The target was a DUF551 domain-containing protein from Acinetobacter, with the sequence: MFSNWIEIEDESPVDKGEVLLYLDDGTMGFGELIDCQTYIRMRFNGTSKALEYWNHKPTHWAYKPEPP

The starting binder was an antibody Fv, with the sequences: VH: QVQLVQSGAEVKKPGASVKVSCKAFGYTFTTYFIHWVRQAPGQGLEWVGWIDPENGKTRYAQKFQGRVTMTRDTSISTAYMELSRLRSDDTAVYYCARGERDPLIGPDSWGQGTMVTVSS VL: DIQMTQSPSSVSASVGDRVTIACQASQYIRKILNWYQQRPGKAPQLLIYKASRLESGVPSRFSGSGSGTDFTLTINSLQPEDFATYYCQQNYDLPLTFGGGTKLEIK

The two are predicted to dock like this:
């Protein structure tokens, strides 16, 4: 499905706002790497939750698909 | 140009505390982490911790947990590291360093270092 | 904690030589590895980040390679200003950890 994954070390999503994130525990969802703070704002069932980067490291990301 | 300027050398007795300052120039202080790294004479580099200047949140290496406090004053673009209950093996140069906006890069621009000597 | 092991601990070389320094992580760290140069009496300076990317202003004679656990810093055509101590550092997991250093000395 998402063959368009970008490895975090190749290109950072830090200035891209909300993107699709894939985390090191296999979790994926829409989220944002917050500038200068290593926190991830992830959406879960309509709510946002801040996760500490070092406990939930993203490994890949993708741009959000355009809305239909 | 990015520059970090640290406070001067300190000589302390065992059991005392030391507070080192790190003033930032040439960038928006709150948008980058400040790391603290130390180096004992003739030895390698050891990470102490970091502070997020925007909100004051910190993470410390486990060996310093309970003895180190990192703070900042955003009005003067200055970070502080205080180390308590000093002992002789805390003798080191203490560096502050800016962490890049990309969290994968880590420390990139370093202050000149502050020598802290702990002797009886 | 991720242990970083550098080898050799010191190397003697002449101007114009090619020098290779190895760094091994105790666990998989992807490409999240920095190299620093520290001249005597000075703060460390970032040379290479993400294993192979040169920091701005770093001469092209420096190069880095590796992924996973095994990493290499190479200095081609050694210059007088390159005699310093070199550190690898992983930025993959906290606490951030450094290798023990490699002192590059003039022969």
């Amino acid at each position: 499905m998402f063959s368009n994954w970008i490895e975090i070390e190749d290109e950072s999503p830090v200035d891209k706002g909300e993107v699709l994130l894939y985390l090191d525990d296999g979790t994926m969802g829409f989220g944002e790497l917050i500038d200068c703070q290593t926190y991830i704002r992830m959406r879960f069932n309509g709510t946002s939750k801040a996760l500490e980067y070092w406990n939930h490291k993203p490994t890949h990301w993708a741009y959000k698909p355009e809305p239909p | 140009q990015v520059q970090l300027v640290q406070s001067g050398a300190e000589v302390k007795k065992p059991g005392a505390s030391v507070k080192v300052s790190c003033k930032a120039f040439g960038y928006t202080f709150t948008t980058y982490f400040i790391h603290w790294v130390r180096q004992a004479p003739g030895q390698g580099l050891e990470w102490v911790g970091w502070i997020d200047p925007e909100n004051g949140k910190t993470r410390y290496a486990q060996k310093f947990q309970g003895r180190v406090t990192m703070t900042r004053d955003t009005s003067i673009s200055t970070a502080y590291m205080e180390l308590s209950r000093l002992r002789s093996d805390d003798t080191a140069v203490y560096y502050c360093a800016r962490g890049e906006r990309d969290p994968l890069i880590g420390p990139d621009s370093w202050g000149q270092g502050t020598m802290v000597t702990v002797s009886s | 904690d991720i242990q970083m092991t550098q080898s050799p601990s010191s190397v003697s070389a002449s101007v114009g030589d090619r020098v290779t320094i190895a760094c091994q992580a105790s666990q998989y760290i992807r490409k999240i590895l920095n190299w620093y140069q520290q001249r005597p009496g000075k703060a460390p300076q970032l040379l290479i980040y993400k294993a192979s990317r040169l920091e701005s202003g770093v001469p092209s004679r420096f190069s880095g390679s590796g992924s996973g656990t095994d990493f290499t810093l190479t200095i081609n055509s050694l210059q007088p200003e390159d005699f310093a101590t070199y550190y690898c550092q992983q930025n993959y997991d906290l606490p951030l950890t450094f290798g023990g250093g490699t002192k590059l000395e003039i022969k």

The site was rich in acidic loop residues, including target Glu7, Glu9, Asp10 and Asp35. It also offered the uncharged stretch from Cys36 to Tyr39, the helical aromatics Tyr53 and Trp54, and a positive charge at Lys57. The binder's residues are marked HC for heavy chain and LC for light chain, and numbering is sequential along each chain. The starting Fv served as the first working design, the best candidate so far, on which each variant was built and against which it was ranked. All structures and changes in binding came from computation, not experiment.

Mutating HC asparagine 55 to threonine was predicted to leave the stability of the complex about the same. Neither side chain held a steady contact with the target from this CDR-H2 position, so exchanging one small polar group for another probably mattered little. The working design kept asparagine.

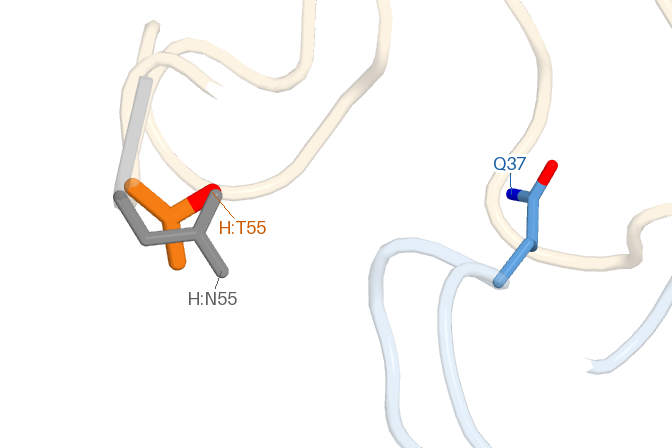
HC asparagine 55 (gray) to threonine (orange), with target Gln37 (blue). The close-ups each come from a single predicted structure, whose polar contacts are dashed; the discussion ignores those that don't recur across predictions.

HC leucine 104 to histidine, in CDR-H3, also made no appreciable difference to predicted stability. Leucine had rested against target Ile8 and Glu9. Histidine kept Ile8, gave up Glu9 and hydrogen-bonded to target Tyr53. Elsewhere, HC Lys57 gained a hydrogen bond to target Tyr39, and HC Asp102 settled against target Gln37. The gains may have been offset by lost packing and the cost of taking a polar ring out of water. Leucine stayed.

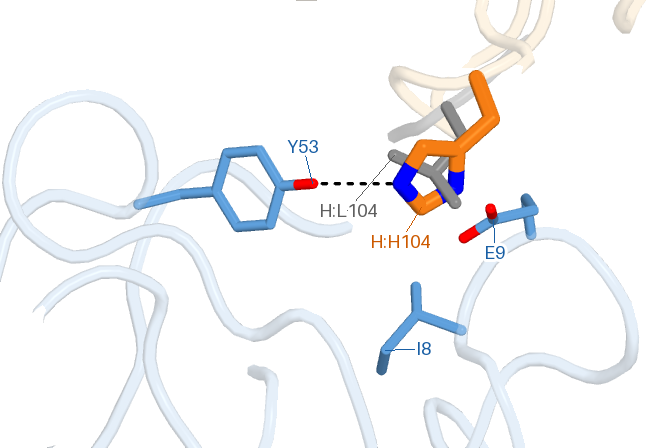
HC leucine 104 to histidine, with target Ile8, Glu9 and Tyr53.

With HC tyrosine 32 changed to leucine, the complex was predicted to be about as stable as before. Neither residue engaged the target steadily from this part of CDR-H1, but other contacts shifted. HC Arg101 traded its salt bridge with target Asp35 for packing against target Val14, HC Asp52 hydrogen-bonded to target Thr38, and HC Asp102 met target Ser12. The rearrangement brought no net advantage, and the mutation was set aside.

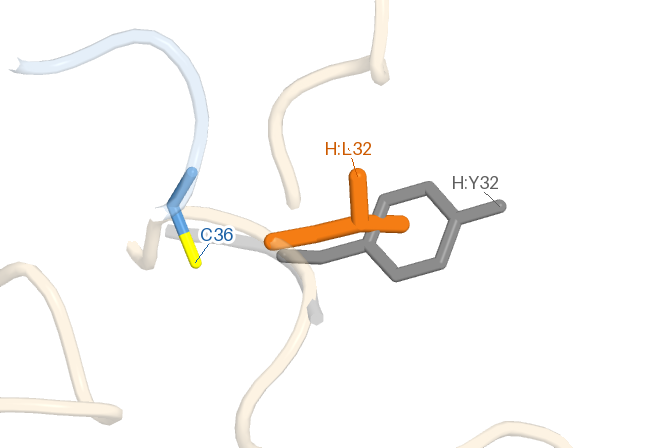
HC tyrosine 32 to leucine, with target Cys36.

Mutating LC aspartate 93 to leucine was predicted to destabilize the complex. This CDR-L3 aspartate had formed a salt bridge with target Lys57, which a hydrocarbon side chain cannot do. Losing that charge pair is the likely cause, although the variant could not be placed reliably on the target, so its contacts were unknown. Aspartate was retained.

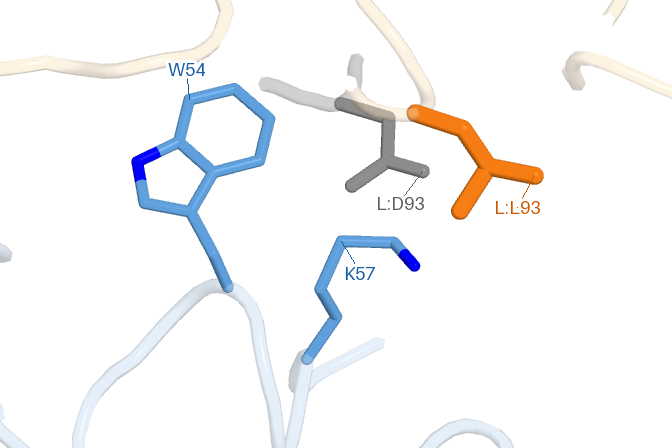
LC aspartate 93 to leucine, with target Trp54 and Lys57.

HC lysine 57 to glutamate, a charge reversal in CDR-H2, gave a complex predicted to be less stable. The lysine had only grazed target Tyr39, and the variant had no trustworthy binding geometry, so direct contacts did not explain the result. One plausible reading is that an acidic surface disfavors a negative charge in place of a positive one, even at a distance. The working design kept lysine.

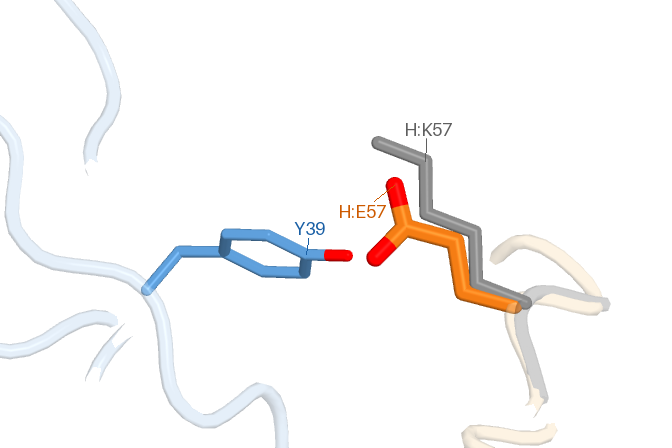
HC lysine 57 to glutamate, overlaid on the working design's pose, with target Tyr39.

Changing HC threonine 30 to aspartate, in CDR-H1, was predicted to be roughly neutral. Threonine had no lasting target contact, and aspartate only brushed target Cys36. HC Trp50 came to lie against target Thr38, and HC Asp52 hydrogen-bonded to that same residue. On the other hand, HC Arg101 lost its salt bridge to target Asp35, which now had the like-charged HC Glu54 nearby. These effects may have cancelled, and the mutation was not kept.

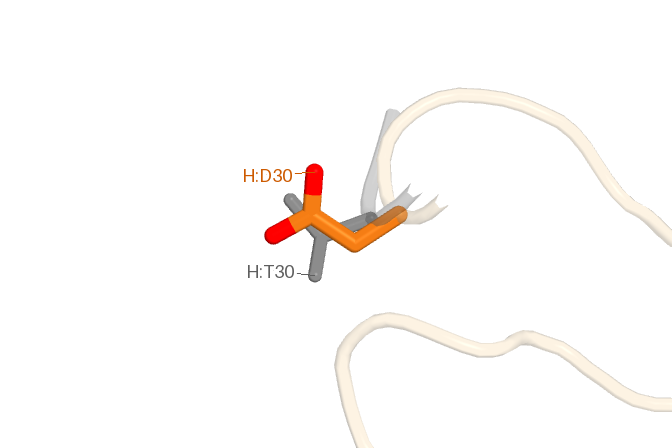
HC threonine 30 to aspartate, with no target residue near enough to be drawn.

LC aspartate 93 to lysine was predicted to destabilize the complex. It put a positive charge where the partner of target Lys57 had been, and the variant's placement was too uncertain to read contacts from. Repulsion may have contributed, but neutral leucine had also ranked lower, so the simplest explanation for both is the missing salt bridge. Aspartate again stayed.

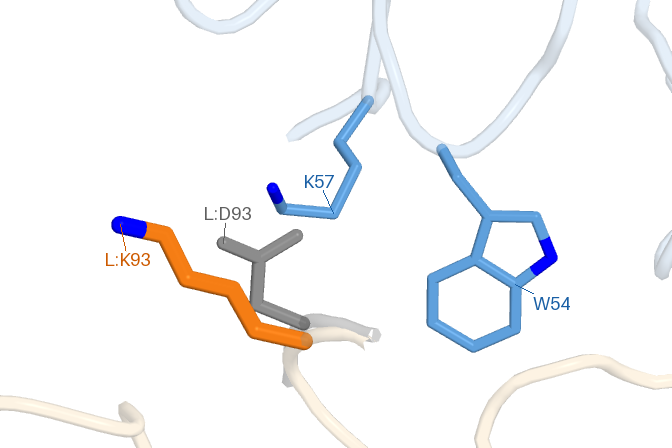
LC aspartate 93 to lysine, with target Trp54 and Lys57.

Mutating HC proline 103 to alanine, in CDR-H3, lowered the predicted stability of the complex. Proline had sat against target Tyr53, while the alanine variant yielded no dependable bound structure. Proline rings pair well with aromatic side chains and also restrict the backbone, so alanine may have cost both contact surface and loop shape. The variant was dropped.

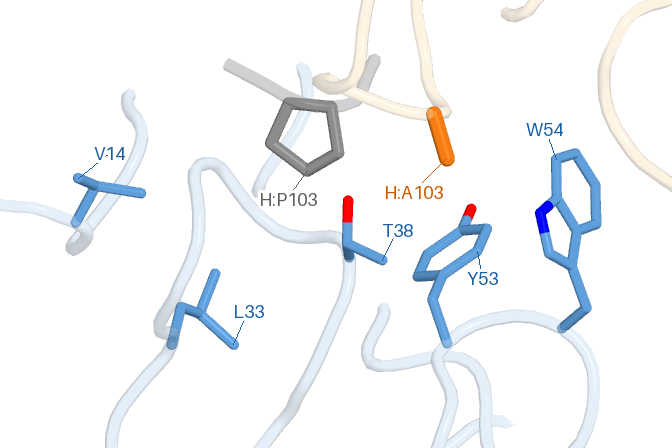
HC proline 103 to alanine, with target Val14, Leu33, Thr38, Tyr53 and Trp54.

HC proline 103 to tyrosine was predicted to destabilize the complex as well. Once more the model was too unsure to show what replaced the contact with target Tyr53. Because a smaller and a larger residue both fared worse, the position appeared to depend on proline's particular shape or rigidity. Proline remained in the working design.

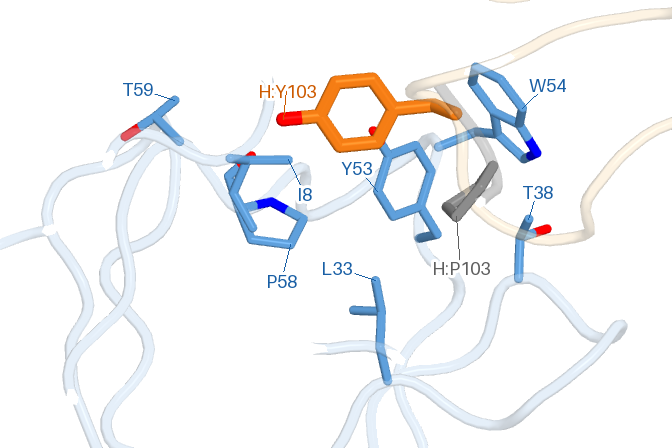
HC proline 103 to tyrosine, overlaid on the working design's pose, with target residues including Leu33, Tyr53 and Trp54.

Mutating HC aspartate 52 to serine, in CDR-H2, was predicted to stabilize the complex by a large margin. In the working design, aspartate had no steady partner on the target, whereas serine nestled against target Cys36. Nearby, HC Glu54 gained a hydrogen bond to the backbone of target Cys36 and pressed against target Asp35 despite their like charges. Salt bridges were lost between HC Arg101 and target Asp35, and between LC Lys31 and target Asp10. An unpaired carboxylate is costly to bury, especially near another acid, so the small neutral serine probably let the loop sit more closely. This variant became the working design.

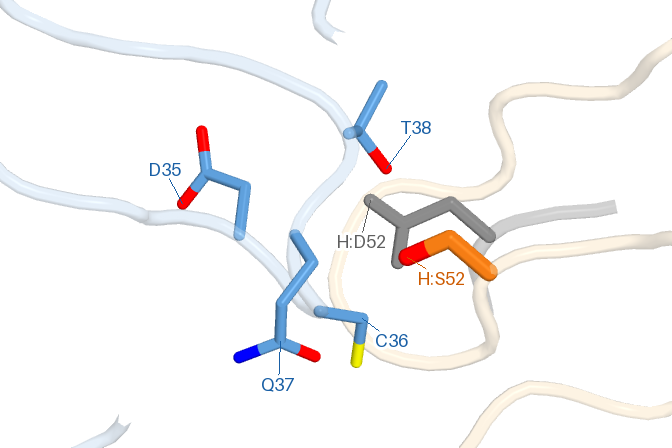
HC aspartate 52 to serine, with target Asp35, Cys36, Gln37 and Thr38.

On that background, HC phenylalanine 33 to leucine was predicted to stabilize the complex further. The CDR-H1 phenylalanine had lain against target Cys36 and Gln37, and leucine instead met Cys36 and Thr38. HC Glu54 stopped pressing on target Asp35, and LC Arg53 lost a salt bridge to target Asp10. A smaller aliphatic side chain may fit this patch better than a flat ring, and easing the contact between the two acids may also have helped. Leucine was carried forward alongside HC Ser52.

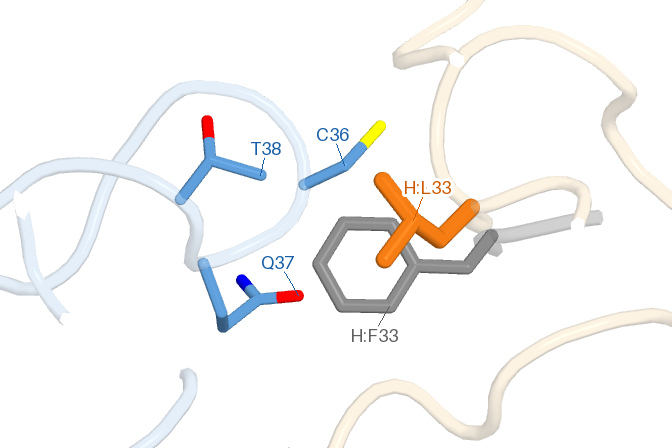
HC phenylalanine 33 to leucine, with target Cys36, Gln37 and Thr38.

HC threonine 31 to isoleucine left predicted stability essentially unchanged. Both residues merely skimmed target Cys36 and Gln37 from CDR-H1. Extra hydrophobic surface generally helps only when it becomes buried, and this position probably lay too near the rim for that. Threonine was kept.

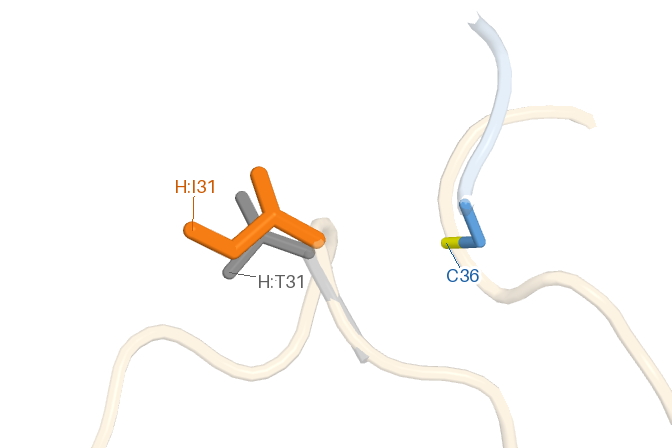
HC threonine 31 to isoleucine, with target Cys36.

Changing LC arginine 53 to lysine, in CDR-L2, was predicted neither to stabilize nor to destabilize the complex appreciably. Arginine had hydrogen-bonded to the backbone of target Glu9 and Asp10, while lysine made only glancing contact with Glu9. LC Arg30 also lost its salt bridge to target Glu7. The lack of a penalty suggests that these bonds contributed little, or that keeping a positive charge near the acidic loop sufficed. The working design retained arginine.

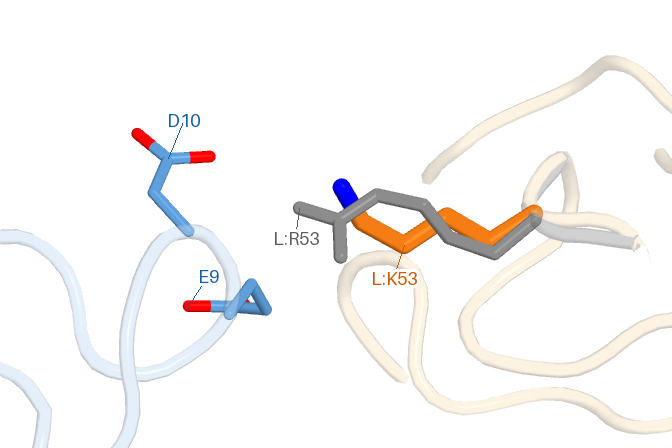
LC arginine 53 to lysine, with target Glu9 and Asp10.

LC asparagine 91 to isoleucine, in CDR-L3, had little predicted effect on the complex. Like asparagine, isoleucine scarcely reached target Trp54, so its nonpolar surface apparently went unused. LC Lys31 gained packing against target Glu9 and recovered its salt bridge with target Asp10, without improving the ranking. The mutation was not adopted.

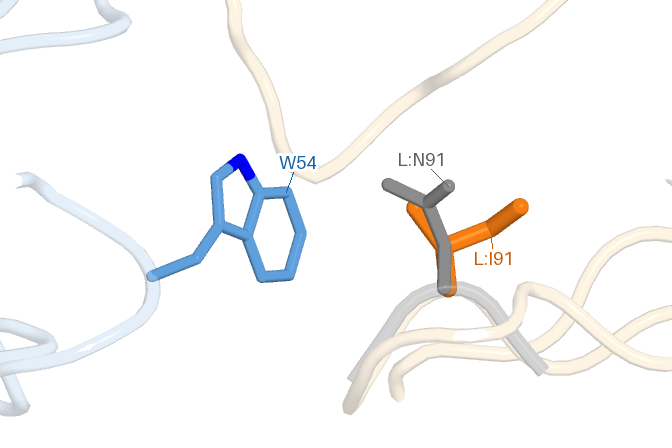
LC asparagine 91 to isoleucine, with target Trp54.

Mutating HC leucine 33 to isoleucine produced a complex of about equal predicted stability. Leucine had contacted target Cys36 and Thr38, and isoleucine kept only Thr38. The position therefore seemed to accept either aliphatic isomer, with no strict need to touch Cys36. Leucine stayed.

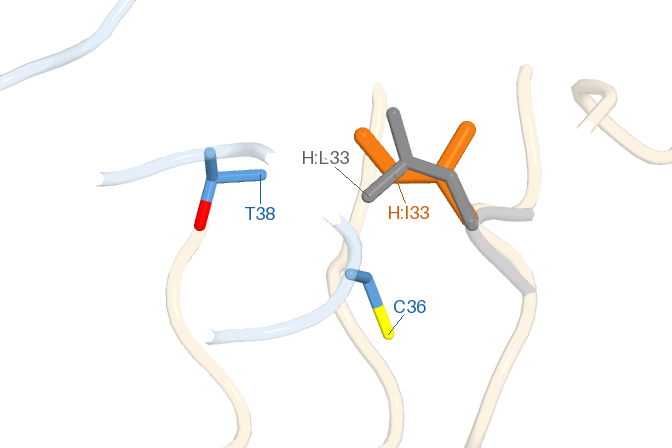
HC leucine 33 to isoleucine, with target Cys36 and Thr38.

The best design overall combined HC aspartate 52 to serine with HC phenylalanine 33 to leucine: VH: QVQLVQSGAEVKKPGASVKVSCKAFGYTFTTYLIHWVRQAPGQGLEWVGWISPENGKTRYAQKFQGRVTMTRDTSISTAYMELSRLRSDDTAVYYCARGERDPLIGPDSWGQGTMVTVSS VL: DIQMTQSPSSVSASVGDRVTIACQASQYIRKILNWYQQRPGKAPQLLIYKASRLESGVPSRFSGSGSGTDFTLTINSLQPEDFATYYCQQNYDLPLTFGGGTKLEIK

It was predicted to form a far more stable complex than the starting Fv, although confidence in its modelled interface was only moderate.

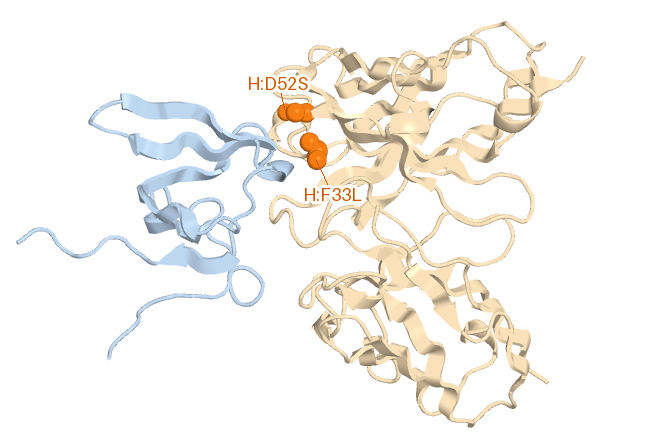
The whole final complex, with the target in pale blue, the binder in pale orange and the side chains that differ from the start as orange spheres.

Taken together, the predictions favored a small neutral residue at HC 52, against target Cys36, and a medium aliphatic one at HC 33, against target Thr38. They also favored keeping proline at HC 103, beside target Tyr53, and a negative charge at LC 93, opposite target Lys57. Positive side chains matched the target's acids in the final model: HC Lys57 paired with target Asp35, HC Arg59 with target Glu52, HC Arg101 with target Asp15, and LC Arg30 with target Glu7 and Glu9. Of these, only HC Lys57 was varied. HC Trp50 and LC Leu94, likewise untested, supplied nonpolar packing against target Trp54.

The predictions argued against aspartate at HC 52, glutamate at HC 57, a bulky phenylalanine at HC 33, and replacing HC Pro103 or LC Asp93. They gave no reward for adding hydrophobic side chains at HC 31 or LC 91, which hardly reached the target.